User: How does this starting nanobody sit on the 10 kDa anti-sigma factor of phage T4?

Target: MNKNIDTVREIITVASILIKFSREDIVENRANFIAFLNEIGVTHEGRKLNQNSFRKIVSELTQEDKKTLIDEFNEGFEGVYRYLEMYTNK

Nanobody: EVQLVESGGGVVQPGGSLRLSCAASGFTISSYIMYWYRQAAGIERELIATIFKGGYTLYVDSVKGRFTISRDNSENTMYLQMNSLRAEDTGLYYCARSRGLNPYFFYWGQGTLVTVSS

Modelled complex:
Amino acid sequence: MNKNIDTVREIITVASILIKFSREDIVENRANFIAFLNEIGVTHEGRKLNQNSFRKIVSELTQEDKKTLIDEFNEGFEGVYRYLEMYTNK
Amino acid sequence: EVQLVESGGGVVQPGGSLRLSCAASGFTISSYIMYWYRQAAGIERELIATIFKGGYTLYVDSVKGRFTISRDNSENTMYLQMNSLRAEDTGLYYCARSRGLNPYFFYWGQGTLVTVSS
């Protein structure tokens, strides 16, 4: 439970940083974003991310978890969350 | 306890250089995303540079090519090399570490003042 939301929180944090530095190009491409996350050392349960684990971690968020993350990251964050939803639909 | 201490600020002429230090204690600096912010009078703190756990760096456009963030893990210290300084770079410079994974709650240093004036 806490592990999935904590990993997604870190993922959203990195995405938010990339956007603040005008690197939305990395966030827009799932493969590039996952490669970037692995390059900077983001892991889930001690393992590097791949497309399957990334999709699973994001798709298993509850509505309560999503609300918590939205509240934590505040206004202007909806665009980053939209990228996460795009990744789970593919 | 987590502590961050900035140093190296001062008065410098336009076009000059300064190197800021951020000495960290209570945590290992390479295990966290570290940030530099600055604050000019009457303005909110502005994120200017970030170094990720693996050493990857990002800069805002206004400082890109002029400022370089680095760290020395053996000294548990982060640095900001500032070159080609301009009057608009004047301000109080802070280093920061996130509190947990949340990017909106930070441990802050006290700041070090940089004044760029002729």

Reply: It covers a largely helical surface. With each chain numbered sequentially, binder I33 and Y35 in CDR1 meet target I17, while binder L47, T50, L58 and V60 gather around target F21. In CDR2, F52 lies against target V14, I17, F36 and I40, and K53 forms a salt bridge with target E10. CDR3 reaches target R9, T13 and F73. All structures and binding changes here are computed, not measured.

User: Would the L101R mutant bind better or worse than the start?

Reply: Slightly better, by prediction, so it becomes the baseline. In CDR3, leucine touches target D6 and R9, and its backbone hydrogen-bonds to T13. Arginine keeps only the R9 contact and brings like charges together, so the contacts don't explain the gain.

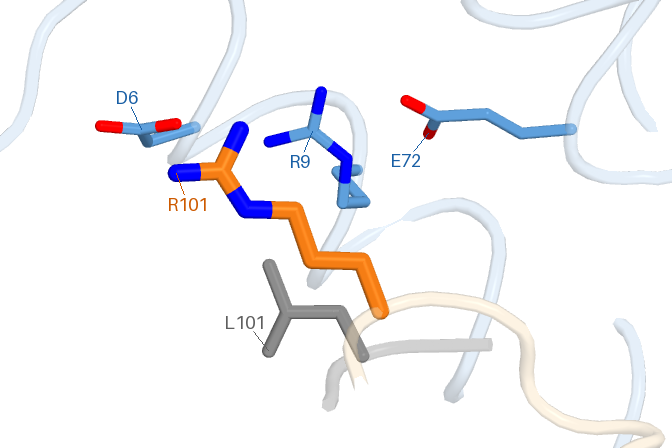
L101R, with the old side chain gray, the new one orange, and target D6, R9 and E72 blue. Dashes in these pictures mark polar contacts in a single prediction; the discussion ignores those that don't recur across predictions.

User: Can Y35L be regarded as beneficial?

Reply: No, it is predicted to be detrimental, and Y35 stays. This CDR1 tyrosine rests on target I17, which leucine hardly reaches. The shorter side chain probably leaves that hydrophobic spot less well covered.

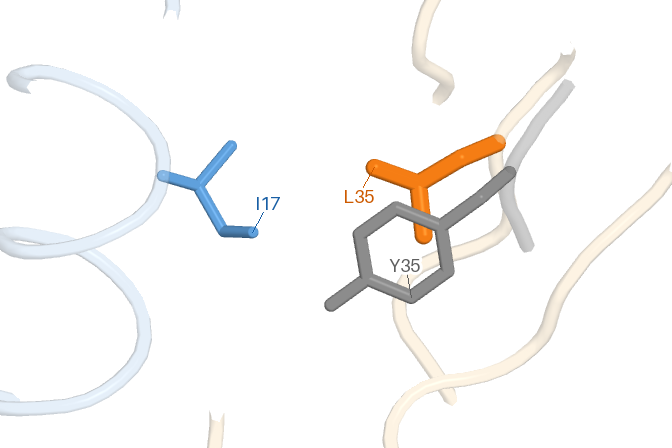
Y35L beside target I17.

User: Is the binder improved by L58Y/Y104I?

Reply: It appears not; predicted binding worsens greatly, and the pair is dropped. In CDR2, residue 58 extends from target F21 to L18, R23 and F36 as well. In CDR3, residue 104 trades target K20 and F77 for E72 and F73. Wider contact need not mean a better fit, though either mutation could be responsible.

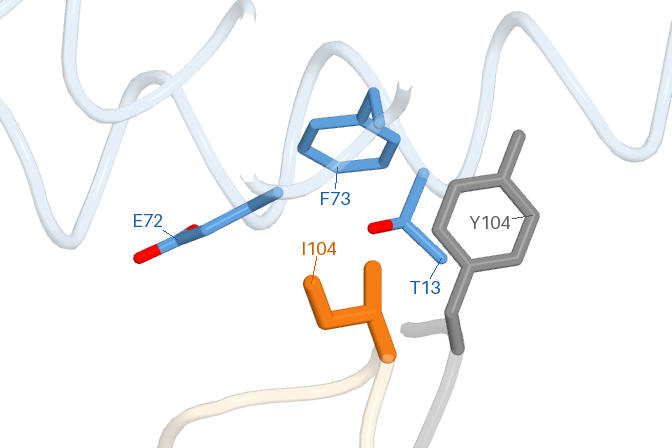
Y104I with target T13, E72 and F73.

User: Assess whether I33M/L58F damages binding.

Reply: It does; predicted binding suffers badly, so the baseline stands. Binder I33 and L58 normally meet target I17 and F21, respectively, but the mutant cannot be placed reliably. Longer or bulkier side chains may crowd this patch.

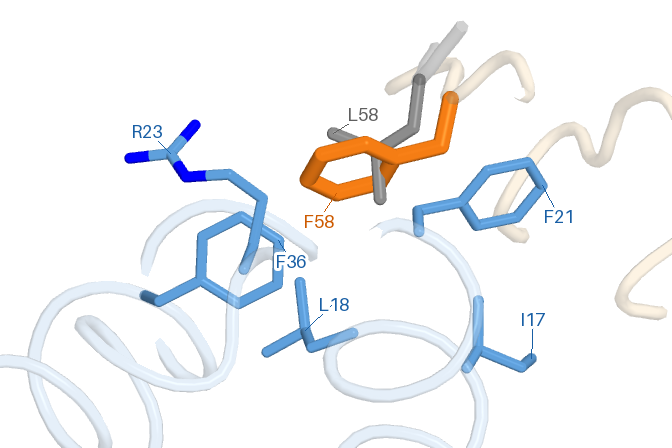
L58F with target I17, L18, F21, R23 and F36.

User: Would K53Y/Y56D bind better or worse than the baseline?

Reply: Better, as modelled, and both CDR2 mutations carry forward. Tyrosine 53 replaces the salt bridge to target E10 with a hydrogen bond and packing. Aspartate 56 keeps target E39 and I40 but loses F36, and its charge sits close to that of E39. The tyrosine may outweigh an awkward aspartate, but their effects aren't separated.

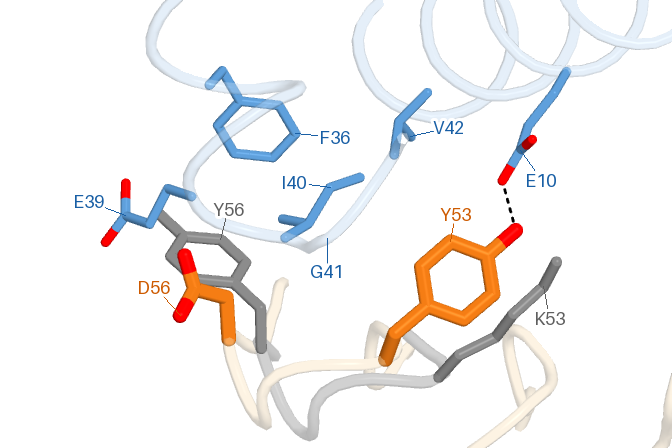
K53Y/Y56D with target E10, F36, E39 and I40.

User: Does Y59W count as beneficial?

Reply: No, it is probably detrimental in the prediction, and Y59 remains. Either ring at this CDR2 position only grazes target F21. Binder Y53 loses its packing against target E10, so any harm may be indirect.

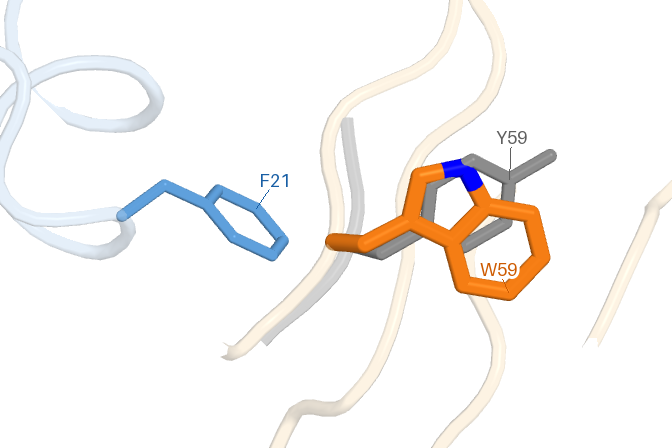
Y59W with target F21.

User: Does L58V/N102V/P103N improve the binder?

Reply: It appears not; computed binding falls sharply, and none is kept. Valine 58 still meets target F21, but CDR3 rearranges. Residue 102 moves from the fringe of target E72 to R9, E10 and T13, while residue 103 leaves target T13 and F73 for R9. Losing proline's rigidity is one possible cause.

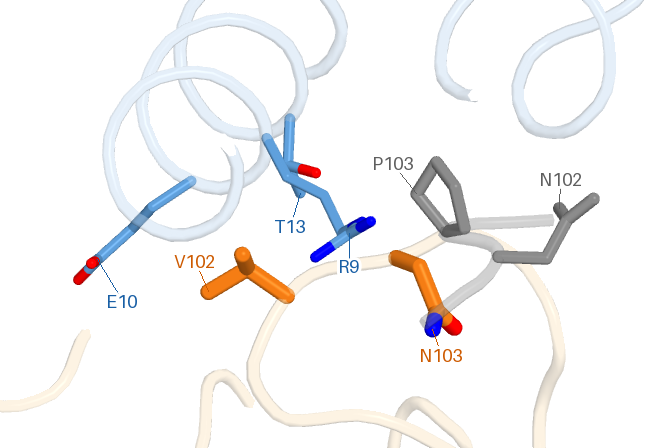
N102V/P103N with target R9, E10 and T13.

User: Assess whether T50Y/D56K harms binding.

Reply: It does, severely by prediction, and the baseline holds. In CDR2, T50 lies against target I17 and F21, and D56 against target E39 and I40. The mutant has no dependable bound arrangement. Lysine ought to suit the nearby glutamate, so suspicion falls on the bulky tyrosine, without proof.

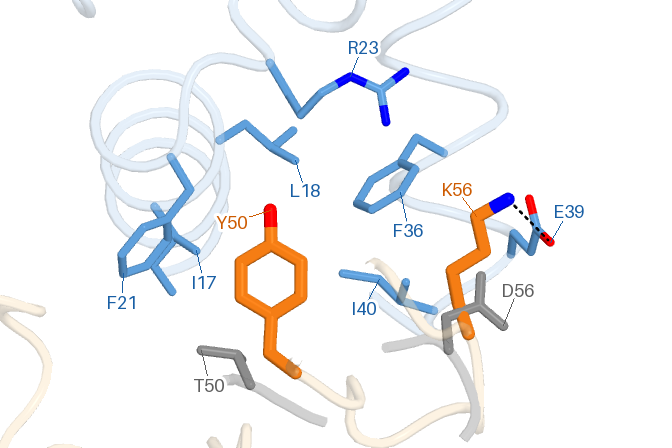
T50Y/D56K with target I17, F21, E39 and I40.

User: Would F52M bind better or worse?

Reply: Far worse, according to the prediction, so F52 stays. Methionine at this CDR2 position touches the same target residues: I17, F36 and I40. A flat, rigid ring presumably fills that hydrophobic surface better than a flexible chain.

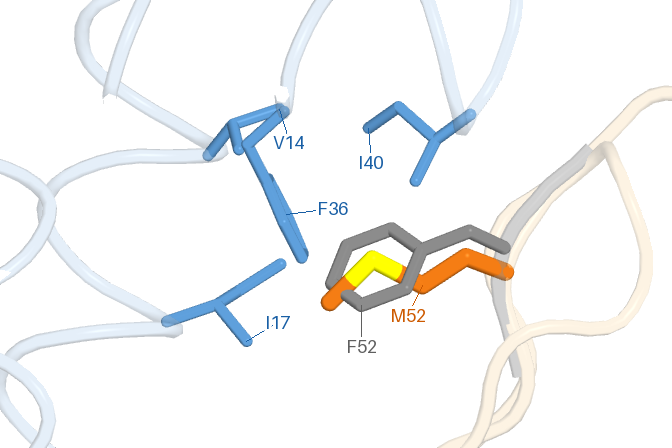
F52M with target V14, I17, F36 and I40.

User: Can G54T/D56I/N102R be considered beneficial?

Reply: Yes, the predicted benefit is large, and all three join the baseline. In CDR2, glycine 54 scarcely reaches target I40, whereas threonine rests against it and hydrogen-bonds to the backbone of E39 and I40. Isoleucine 56 keeps contact with those two residues without aspartate's repulsion. In CDR3, residue 102 goes from skimming target E72 to bonding with the backbone of D71. Each could plausibly help, but none can be credited alone.

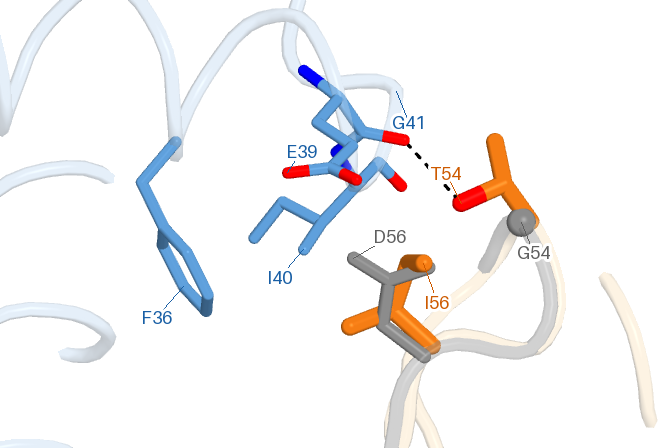
G54T/D56I with target F36, E39, I40 and G41.

User: Is the binder improved by T50Y/R101E/Y104E?

Reply: It appears not; modelled binding is much worse, and the set is discarded. In the baseline, these positions meet target F21, R9 and the S16/I17/K20 patch, respectively. No trustworthy structure emerges for the mutant, although glutamates might seem suited to R9 and K20. T50Y again accompanies a large loss, but again not alone.

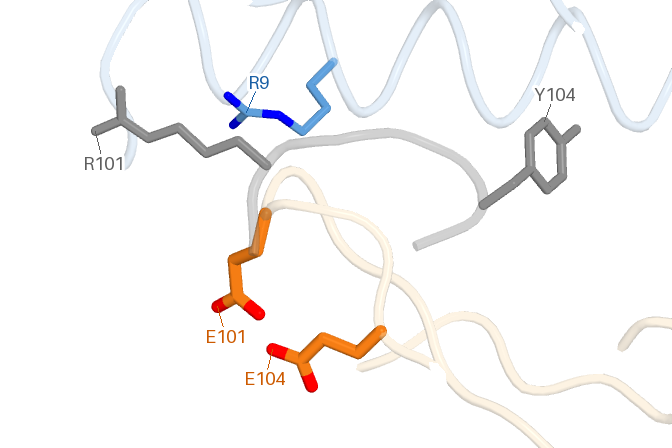
R101E/Y104E with target R9.

User: Assess whether I33Q/T50A/P103Y damages binding.

Reply: It does; expected binding drops steeply, and the baseline is unchanged. The nanobody shifts on the target. Alanine 50 retains target F21, but glutamine 33 loses target I17, and tyrosine 103 gives up proline's contacts with target E72 and F73. Polarity in a hydrophobic patch and a less constrained CDR3 could both contribute.

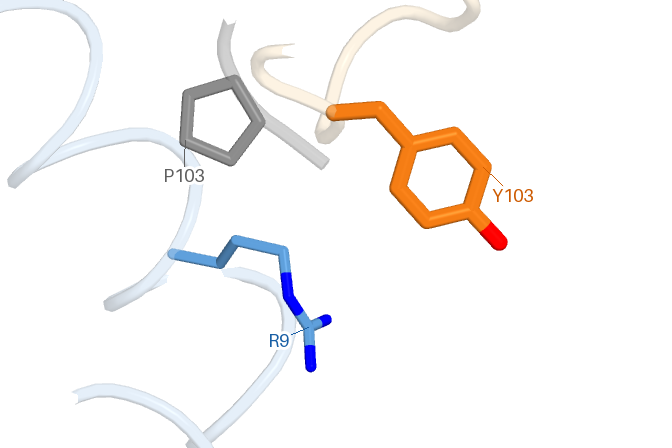
P103Y with target R9.

User: Would I56Y/Y104S bind better or worse than the baseline?

Reply: Neither; it is predicted to be about the same and isn't adopted. Tyrosine 56 adds target F36 to E39 and I40. Serine 104 makes no lasting contact, giving up tyrosine's hold on target S16, I17 and K20. Either both mutations are tolerated, or a gain offsets a loss.

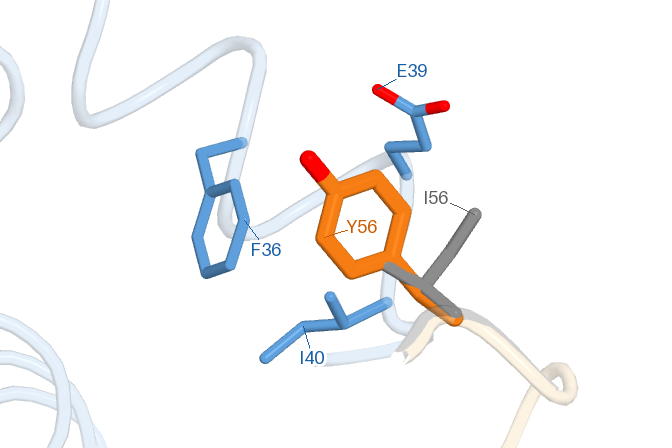
I56Y with target F36, E39 and I40.

User: Is Y53R/Y104S beneficial for engaging the target?

Reply: No, it is computed to be detrimental and is set aside. Arginine 53 forms a salt bridge with target E10 but loses tyrosine's packing on E10 and G41, and binder T54 loses its hydrogen bonds to target I40. Serine 104 again disengages. Since Y104S causes no net loss alongside I56Y, arginine is the likelier culprit.

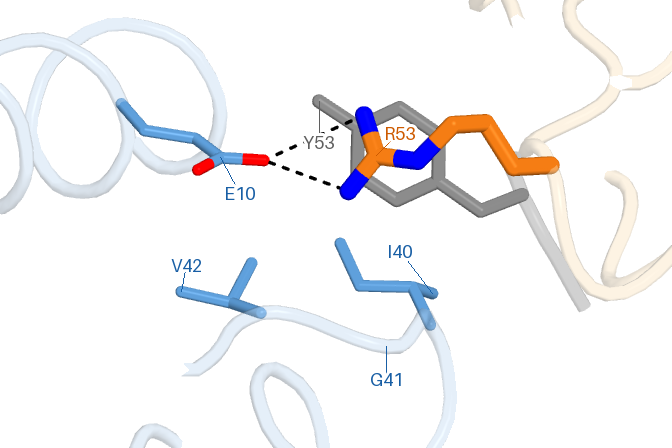
Y53R with target E10, I40, G41 and V42.

User: Does Y59F/R101Q/R102K improve the binder?

Reply: It appears not; predicted binding hardly changes, so the baseline stays. Residue 59 remains at the margin of target F21. Glutamine 101 removes the repulsion with target R9 but also most of the contact, and lysine 102 exchanges the bond to target D71 for packing on E72. These positions seem to accept mild changes.

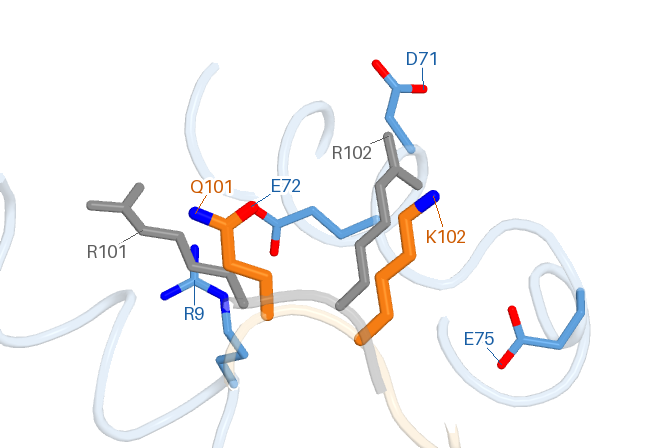
R101Q/R102K with target R9, D71, E72 and E75.

User: Assess whether L58G/Y104V harms binding.

Reply: It does; modelled binding suffers, and neither is retained. Glycine 58 nearly loses target F21, while valine 104 leaves target S16, I17 and K20 and only brushes E72. Lost packing at either site could account for this.

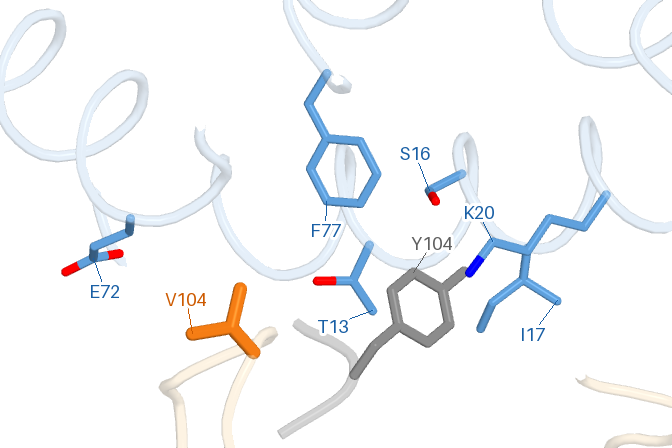
Y104V with target S16, I17, K20 and E72.

User: Which design is best overall?

Reply: The one carrying K53Y/G54T/Y56I/L101R/N102R relative to the start. It is predicted to bind far better, with a confidently modelled interface.

Sequence: EVQLVESGGGVVQPGGSLRLSCAASGFTISSYIMYWYRQAAGIERELIATIFYTGITLYVDSVKGRFTISRDNSENTMYLQMNSLRAEDTGLYYCARSRGRRPYFFYWGQGTLVTVSS

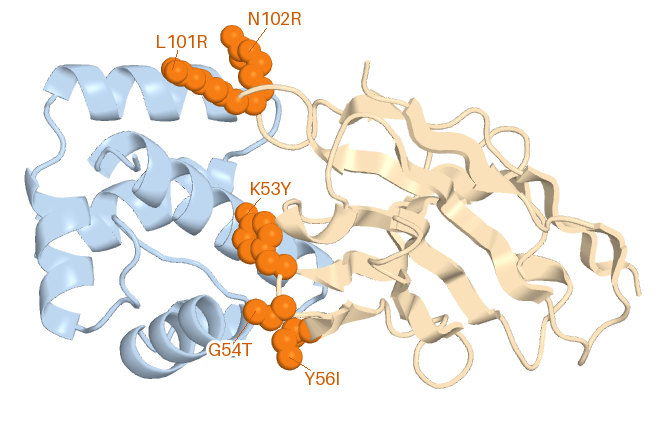
The final complex, with the target pale blue, the binder pale orange and side chains that differ from the start as orange spheres.

User: What does this target want from a binder?

Reply: The predictions favor close hydrophobic cover of target I17, F21, F36 and I40. The clearest evidence is for aromatic rings at binder 35 and 52, where single replacements lose ground. Around them, the best design keeps I33, L47, V60, a small T50 and a medium-sized L58.

Beside that core, they favor binder Y53 against target E10, T54 bonding to the target backbone at E39 and I40, and an uncharged, hydrophobic side chain at binder 56, although this support comes from combined mutations. In CDR3, they favor keeping P103 against target F73 and allow long polar side chains at 101 and 102. Binder Y104 contacts target S16 and K20 but may be replaceable.

The predictions argue against swapping the rings at binder 35 or 52 for nonaromatic chains. More tentatively, they argue against adding bulk at 50, resizing 58, replacing I33 or P103, or trading the packing of Y53 for a salt bridge.